# Tuning a helical minibinder against a DUF504 protein

The target was a bacterial DUF504 domain-containing protein, possibly one domain of a longer chain. Its binding site ran across several strands and the adjoining loops and helix, mixing hydrophobic and charged side chains.

Target sequence: MAADDHPALSIEVGSLVVLHCANPREKHWGLLLQIDALGVVVRGLDLESVEDWLTQERSGSAALIAPSTFFVPTHRLVRIDLDESGPVVTGYGDRCRRECDRDVRLALLGKNDCDEAN

The binder was a 64-residue miniprotein with two helices.

Starting sequence: SELLDEAYELWEDFREDMQRLRAEQRRVAEAGDPDQERLAEVRRRMREVEAELLRRYFALRARL

Predicted complex (target, then binder):
């Protein structure tokens, strides 16, 4: 019998998340850099921009949309979802790796060092 | 609770600036011939705003 050892199902620093925020209602996606009683710090994008960002990263075209690092206070957080692939929908992190051949963390942190020969 | 209120105020202090900069970035990017110099300047300003926000956030966090 396998030990009762589950994969990391908790939201923690390093997780890719979707933030559901209120006042105003907003959704953001990105890499969770910090989480504490004050709120969360994320390196990411508003959710509606993620598709365009992935297209940009896939094609290597000039970056018209760039991730940012931002803070969301606890009072604004309605829900935090993990960005993970399900049976029907592929998570954005997995899409970045699969479609862009990039580690999503490096892409979001701005360590997209295109100076190196590919 | 007082720290939580300060954290909310911190976010509000920077909210309008970031919203304005994101809107400007999109406006410049959607032009038929995007002005690359303007786009670079908008991104520089965004990085400055986020750096200050983070500095103030970590100062608050240190008081937890």
């Amino acid at each position: 019998m396998a030990a009762d050892d589950h994969p990391a199902l908790s939201i923690e620093v390093g997780s890719l998340v979707v933030l559901h925020c209120a006042n105003p209602r907003e959704k953001h996606w990105g890499l969770l850099l910090q989480i504490d009683a004050l709120g969360v710090v994320v390196r990411g994008l508003d959710l509606e921009s993620v598709e365009d960002w992935l297209t940009q990263e896939r094609s290597g075209s000039a970056a018209l949309i760039a991730p940012s690092t931002f803070f969301v206070p606890t009072h604004r957080l309605v829900r935090i979802d993990l960005d993970e692939s399900g049976p029907v929908v592929t998570g954005y992190g997995d899409r970045c790796r699969r479609e862009c051949d990039r580690d999503v963390r490096l892409a979001l942190l701005g360590k997209n060092d295109c100076d190196e020969a590919n | 609770s007082e720290l939580l209120d300060e954290a909310y105020e911190l976010w509000e202090d920077f909210r309008e600036d970031m919203q304005r900069l994101r809107a400007e970035q999109r406006r410049v990017a959607e032009a038929g011939d995007p002005d690359q110099e303007r786009l670079a300047e908008v991104r520089r300003r965004m990085r400055e705003v986020e750096a200050e926000l983070l500095r103030r956030y970590f100062a608050l966090r240190a008081r937890l």

Each trial made substitutions in the parent sequence, meaning the best binder up to that point. All structures and binding effects were predicted by computation, and none was measured.

## 1. Gln19 to Lys, Leu60 to Ile

Changing Gln19 to Lys and Leu60 to Ile lowered predicted affinity. In the first helix, Lys19 lost the glutamine's faint contact with target Glu26. In the second, Ile60 sat more firmly against target Leu38, while binder Ala29 left target Leu64. These mixed changes offered no clear cause, and neither substitution was kept.

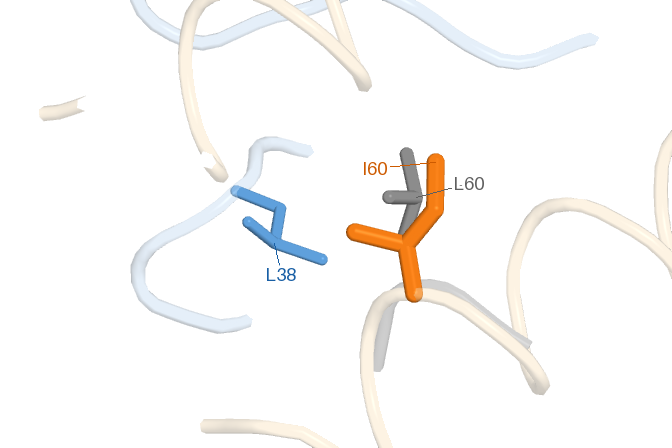
Leu60 to Ile beside target Leu38, with the old side chain gray, the new one orange and the target blue. Dashes in these pictures mark polar contacts in a single prediction; some don't hold up in repeat predictions, and the text doesn't count them.

## 2. Gln25 to Ser, Leu64 to Phe

Predicted affinity was much lower with Gln25 to Ser and Leu64 to Phe. The short serine gave up light contacts with target residues 64 to 66. At the binder's tip, Phe64 still met target Leu38 but traded Asp36 for Ala37, and binder Arg61 lost its packing against target Gln34. Either substitution could have been responsible, and both were dropped.

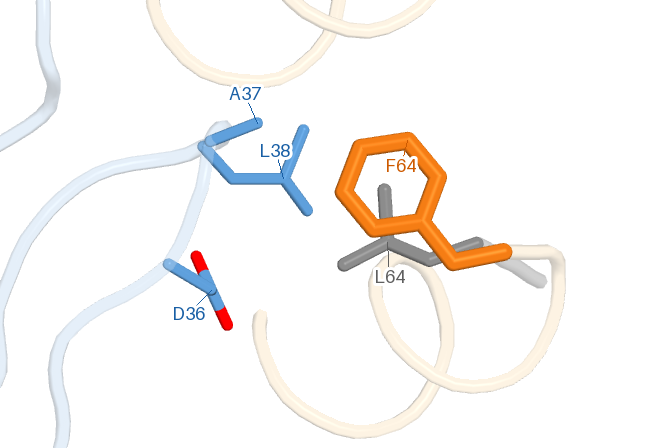
Leu64 to Phe with target Asp36, Ala37 and Leu38.

## 3. Arg22 to Lys, Arg61 to Lys

Arg22 to Lys and Arg61 to Lys raised predicted affinity, and both entered the parent sequence. Arg22 had only grazed target Asp46, whereas Lys22 formed a salt bridge with it. Lys61 preserved the salt bridge to target Asp36 and hydrogen-bonded to target Gln34, which binder Phe58 now also touched. Lysine's shorter reach may have placed the positive charge better at either site.

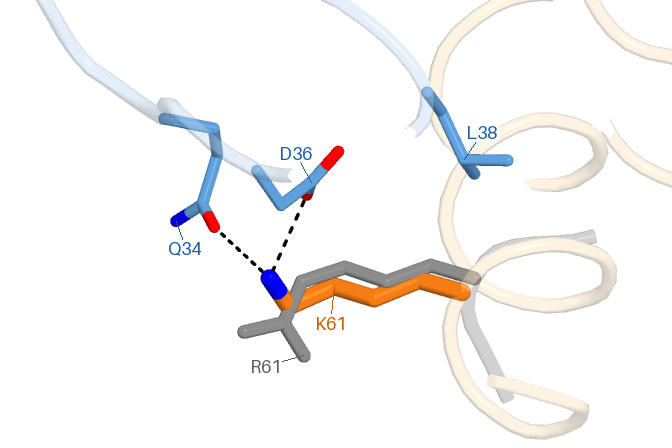
Arg61 to Lys with target Gln34, Asp36 and Leu38.

## 4. Trp11 to Gly, Phe14 to Ser

Trp11 to Gly and Phe14 to Ser, both in the first helix, gave higher predicted affinity and were carried forward. Tryptophan had rested on target Pro24, Pro73 and Arg76, while glycine only brushed Phe71 and Pro73. Position 14 had no stable contact in either form. Removing bulk may have let the helix settle better, as binder Leu3 now reached target Leu38.

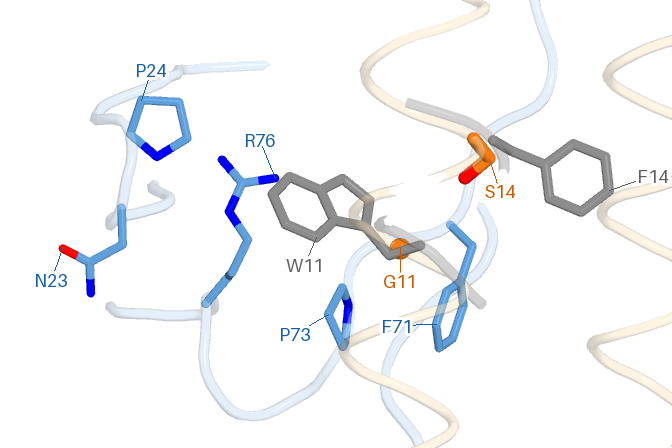
Trp11 to Gly and Phe14 to Ser with target Asn23, Pro24, Phe71, Pro73 and Arg76.

## 5. Gly11 to Gln, Arg15 to Ser

With Gly11 to Gln and Arg15 to Ser, predicted affinity fell sharply, so the parent sequence stood. Gln11 pressed against target Phe71 and Pro73, but binder Leu3 and Ala7 came away from target Leu38. Ser15 lost the arginine's packing on target Pro24 and its salt bridge to Glu26. Crowding and the missing charge pair were both plausible causes.

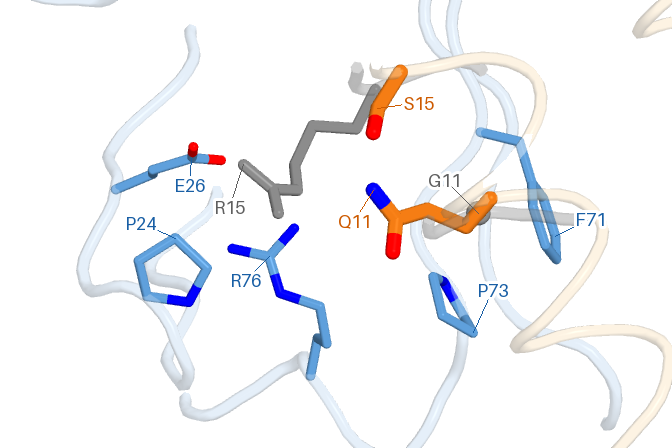
Gly11 to Gln and Arg15 to Ser with target Pro24, Glu26, Phe71, Pro73 and Arg76.

## 6. Glu12 to Lys, Val42 to Ile

Predicted affinity was higher after Glu12 to Lys and Val42 to Ile, and both joined the parent sequence. Glu12 had skimmed target Asn23 and Arg76, but neither new residue held a lasting contact. The binder also lost contacts at target Ala63 and Leu64, so the interface did not explain the gain.

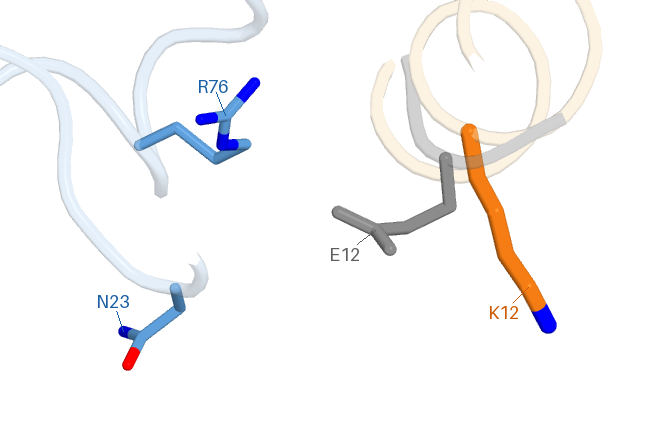
Glu12 to Lys with target Asn23 and Arg76.

## 7. Leu4 to Met, Arg47 to Glu

Leu4 to Met and Arg47 to Glu left predicted affinity about the same and were not kept. Near the binder's start, methionine retained the contact with target Leu38 and extended to Ala37 and His75. Position 47, in the second helix, engaged the target with neither charge, which may be why the reversal was tolerated.

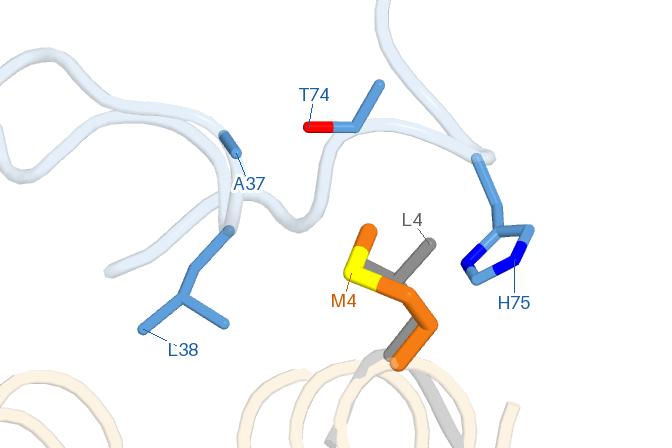
Leu4 to Met with target Ala37, Leu38, Thr74 and His75.

## 8. Glu50 to Ala, Leu64 to Phe

Combining Glu50 to Ala with Leu64 to Phe made predicted affinity much lower, and both were discarded. Glu50 had formed a salt bridge with target Arg43, lain against Ser68 and Thr69, and hydrogen-bonded to the Thr69 backbone. Alanine's methyl group cannot make those polar bonds. However, the variant could not be placed reliably, so its contacts were unknown, and Phe64 may have contributed.

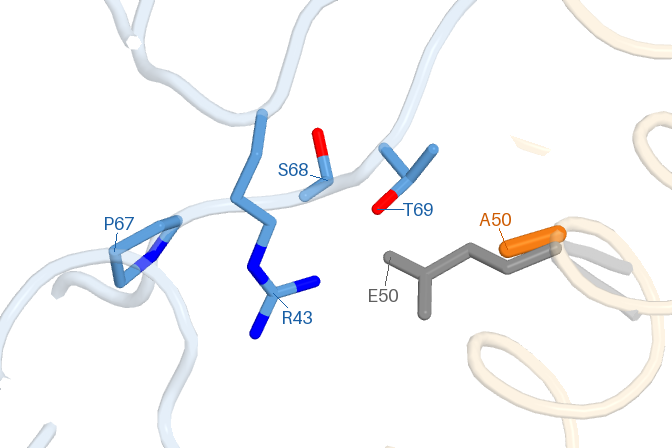
Glu50 to Ala, laid onto the parent's pose, with target Arg43, Pro67, Ser68 and Thr69.

## 9. Gln19 to Phe, Leu53 to Asn

Gln19 to Phe and Leu53 to Asn gave lower predicted affinity and were set aside. Phe19 found no stable partner where glutamine had grazed target Glu26. In the second helix, Leu53 had covered target Phe70 and Phe71, and asparagine lost both. A small polar amide was probably a poor match for this aromatic patch.

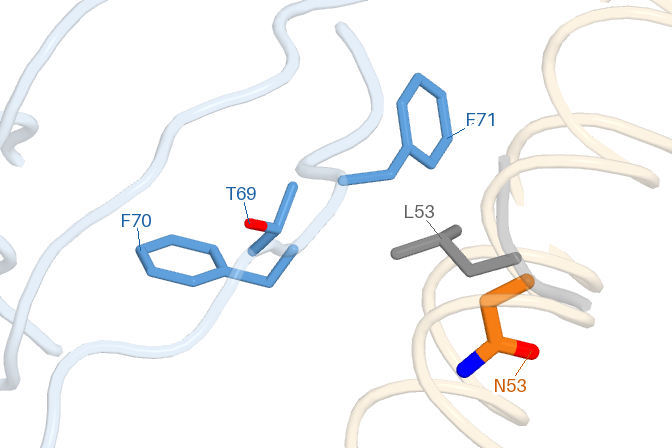
Leu53 to Asn with target Thr69, Phe70 and Phe71.

## 10. Glu50 to Tyr, Phe58 to Gln

Predicted affinity dropped steeply with Glu50 to Tyr and Phe58 to Gln, and neither was retained. Tyr50 still touched target Thr69 but lacked the backbone hydrogen bond and the salt bridge to target Arg43. Gln58 let go of target Gln34, and binder Lys61 lost its bridge to target Asp36. Together with trial 8, this suggested that position 50 needed its carboxylate.

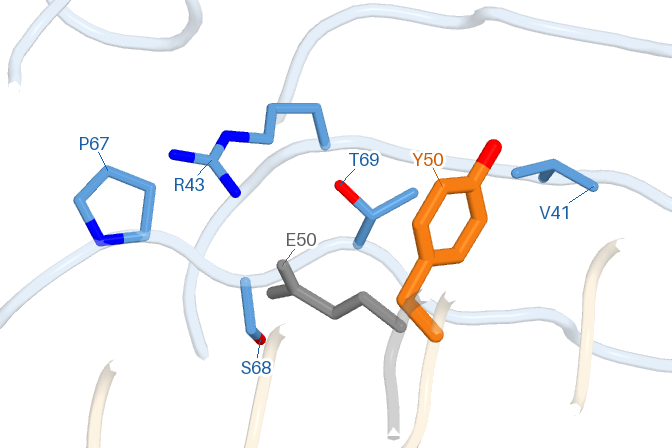
Glu50 to Tyr with target Val41, Arg43, Pro67, Ser68 and Thr69.

## 11. Leu54 to Tyr, Leu64 to Lys

Leu54 to Tyr and Leu64 to Lys lowered predicted affinity, leaving the parent sequence in place. Tyr54 kept target Thr69 and added Val41, but the terminal lysine abandoned target Asp36 and Leu38. Binder Tyr57 also lost its packing on those two residues and its hydrogen bond to target Gln34. These losses apparently outweighed the added contacts.

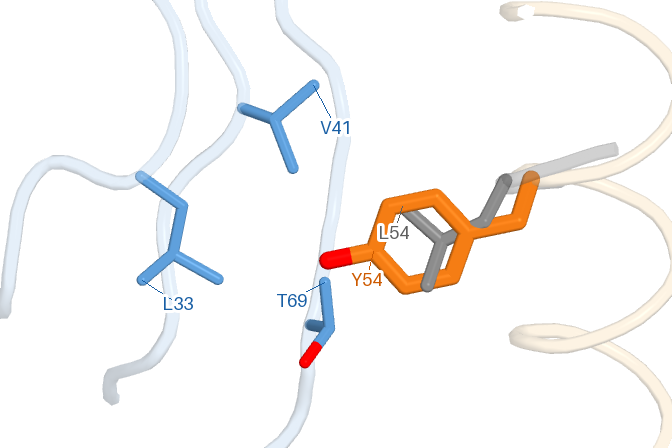
Leu54 to Tyr with target Leu33, Val41 and Thr69.

## 12. Arg15 to Pro, Arg47 to Gln

Arg15 to Pro and Arg47 to Gln produced much lower predicted affinity and were rejected. Pro15 touched target Pro24 and Arg76 but lost the salt bridge to Glu26, while position 47 stayed out of contact. The binder shifted, breaking the bridge between its Glu50 and target Arg43. Proline lacks the backbone hydrogen a helix relies on, so distortion may have compounded the loss of charge.

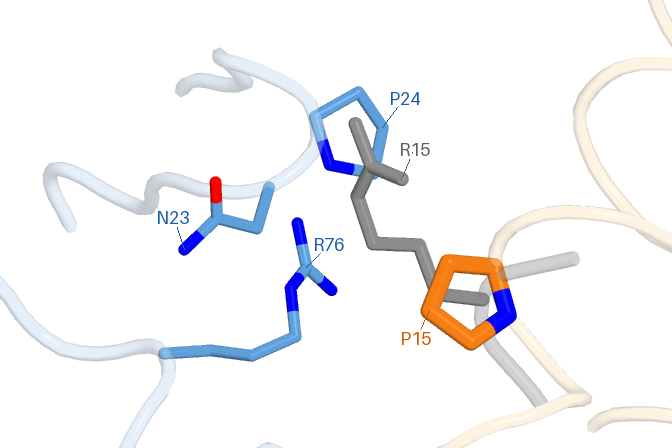
Arg15 to Pro, with the old binder laid onto the new pose, beside target Asn23, Pro24 and Arg76.

## 13. Leu54 to Arg, Tyr57 to Lys

Predicted affinity was far lower with Leu54 to Arg and Tyr57 to Lys, so neither went forward. Leu54 had leaned on target Thr69. Tyr57 had covered target Leu38, Val41 and Phe71 while hydrogen-bonding to Gln34 and Asp36. Two flexible, positive side chains probably suited this partly hydrophobic surface poorly, though the modelled complex was too uncertain to show new contacts.

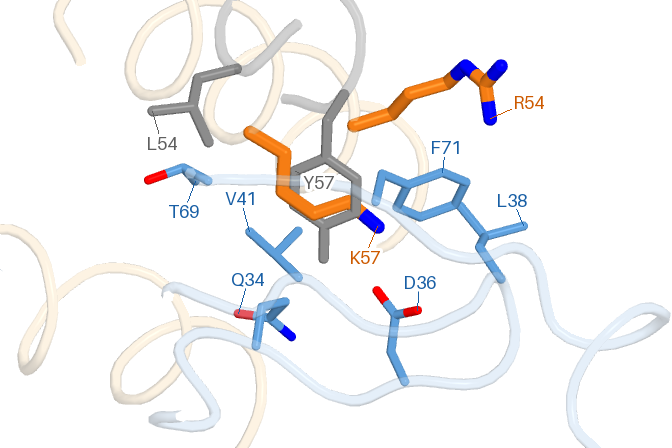
Tyr57 to Lys and Leu54 to Arg with target Gln34, Asp36, Leu38, Val41, Thr69 and Phe71.

## 14. Arg45 to Glu, Val49 to Ala

After Arg45 to Glu and Val49 to Ala, predicted affinity was essentially unchanged, and the parent sequence stayed. Neither second-helix position held onto the target before or after, consistent with their tolerance of a charge reversal and a smaller side chain.

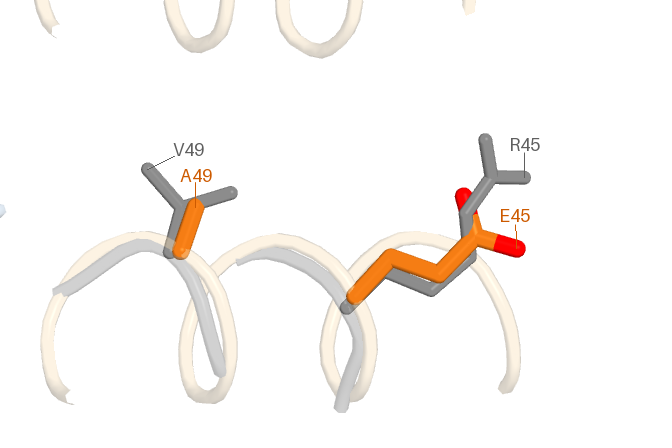
Arg45 to Glu and Val49 to Ala, with no target residue near enough to draw.

## 15. Leu4 to Gln, Leu53 to Met

Leu4 to Gln and Leu53 to Met made little difference to predicted affinity and were not adopted. Gln4 exchanged packing on target Leu38 for a hydrogen bond to the Ala37 backbone. Met53 kept target Phe70 and Phe71 and added Thr69. Compared with the earlier asparagine, this suggested that hydrophobic character mattered more than exact shape at position 53.

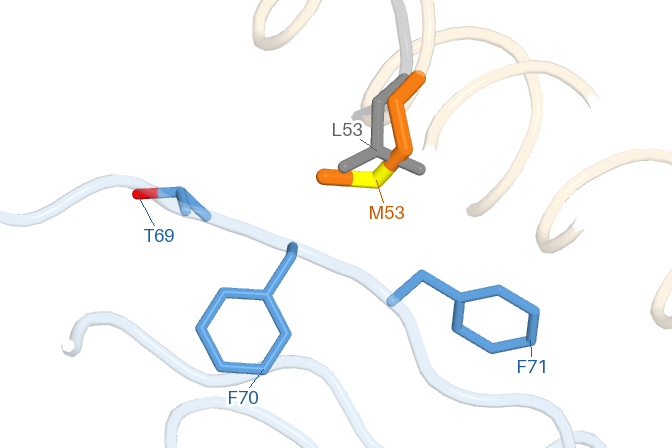
Leu53 to Met with target Thr69, Phe70 and Phe71.

## 16. Gly11 to Val, Arg47 to Lys

Gly11 to Val and Arg47 to Lys sent predicted affinity much lower and were dropped. Valine pressed on target Phe71 and Pro73, which glycine had only brushed, but binder Ala7 lost target Leu38 and binder Tyr57 lost its hydrogen bond to target Gln34. Position 47 again made no stable contact, so bulk at position 11 was the likelier cause.

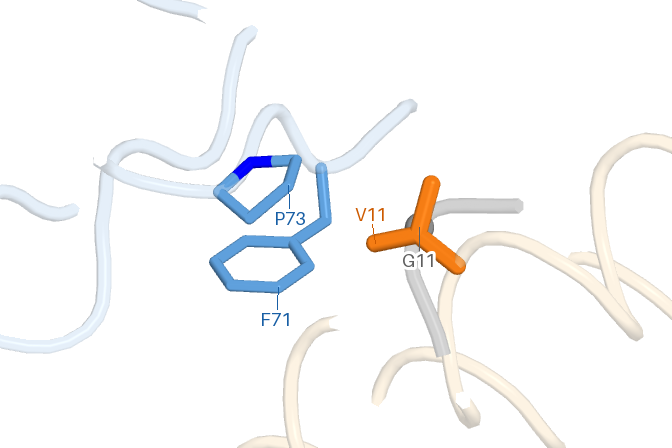
Gly11 to Val with target Phe71 and Pro73.

## What this target wants from a binder

The best design came from trial 6, with much higher predicted affinity than the start and a confidently modelled interface. It carried Trp11 to Gly, Glu12 to Lys, Phe14 to Ser, Arg22 to Lys, Val42 to Ile and Arg61 to Lys.

Final sequence: SELLDEAYELGKDSREDMQRLKAEQRRVAEAGDPDQERLAEIRRRMREVEAELLRRYFALKARL

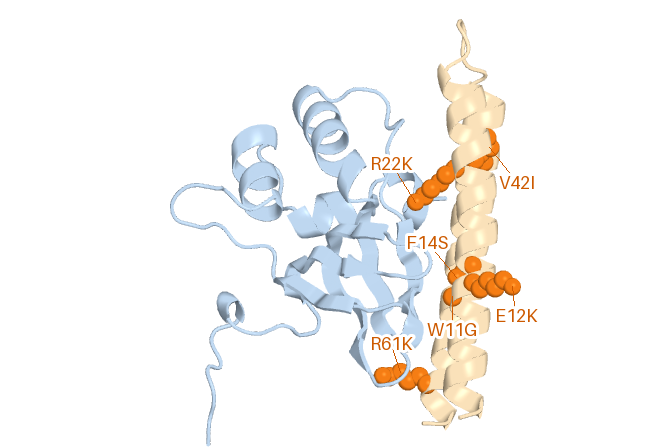
The final complex, with the target pale blue, the binder pale orange and the substituted side chains as orange spheres.

Substitutions came in pairs, so preferences at single positions remained inferences. On the binder's second helix, the predictions favored glutamate at 50 for target Arg43 and Thr69, leucine or methionine at 53 for target Phe70 and Phe71, and tyrosine at 57 for both packing and hydrogen bonds. Lys61 paired with target Asp36, while the binder's hydrophobic Leu54, Phe58 and Leu64 completed that face.

On the first helix, they favored glycine at 11 and arginine at 15 opposite target Glu26, with binder Leu3, Leu4 and Ala7 against target Leu38. They argued against bulk at 11, proline at 15, losing the acid at 50, and polar or charged replacements in the second helix's hydrophobic contacts.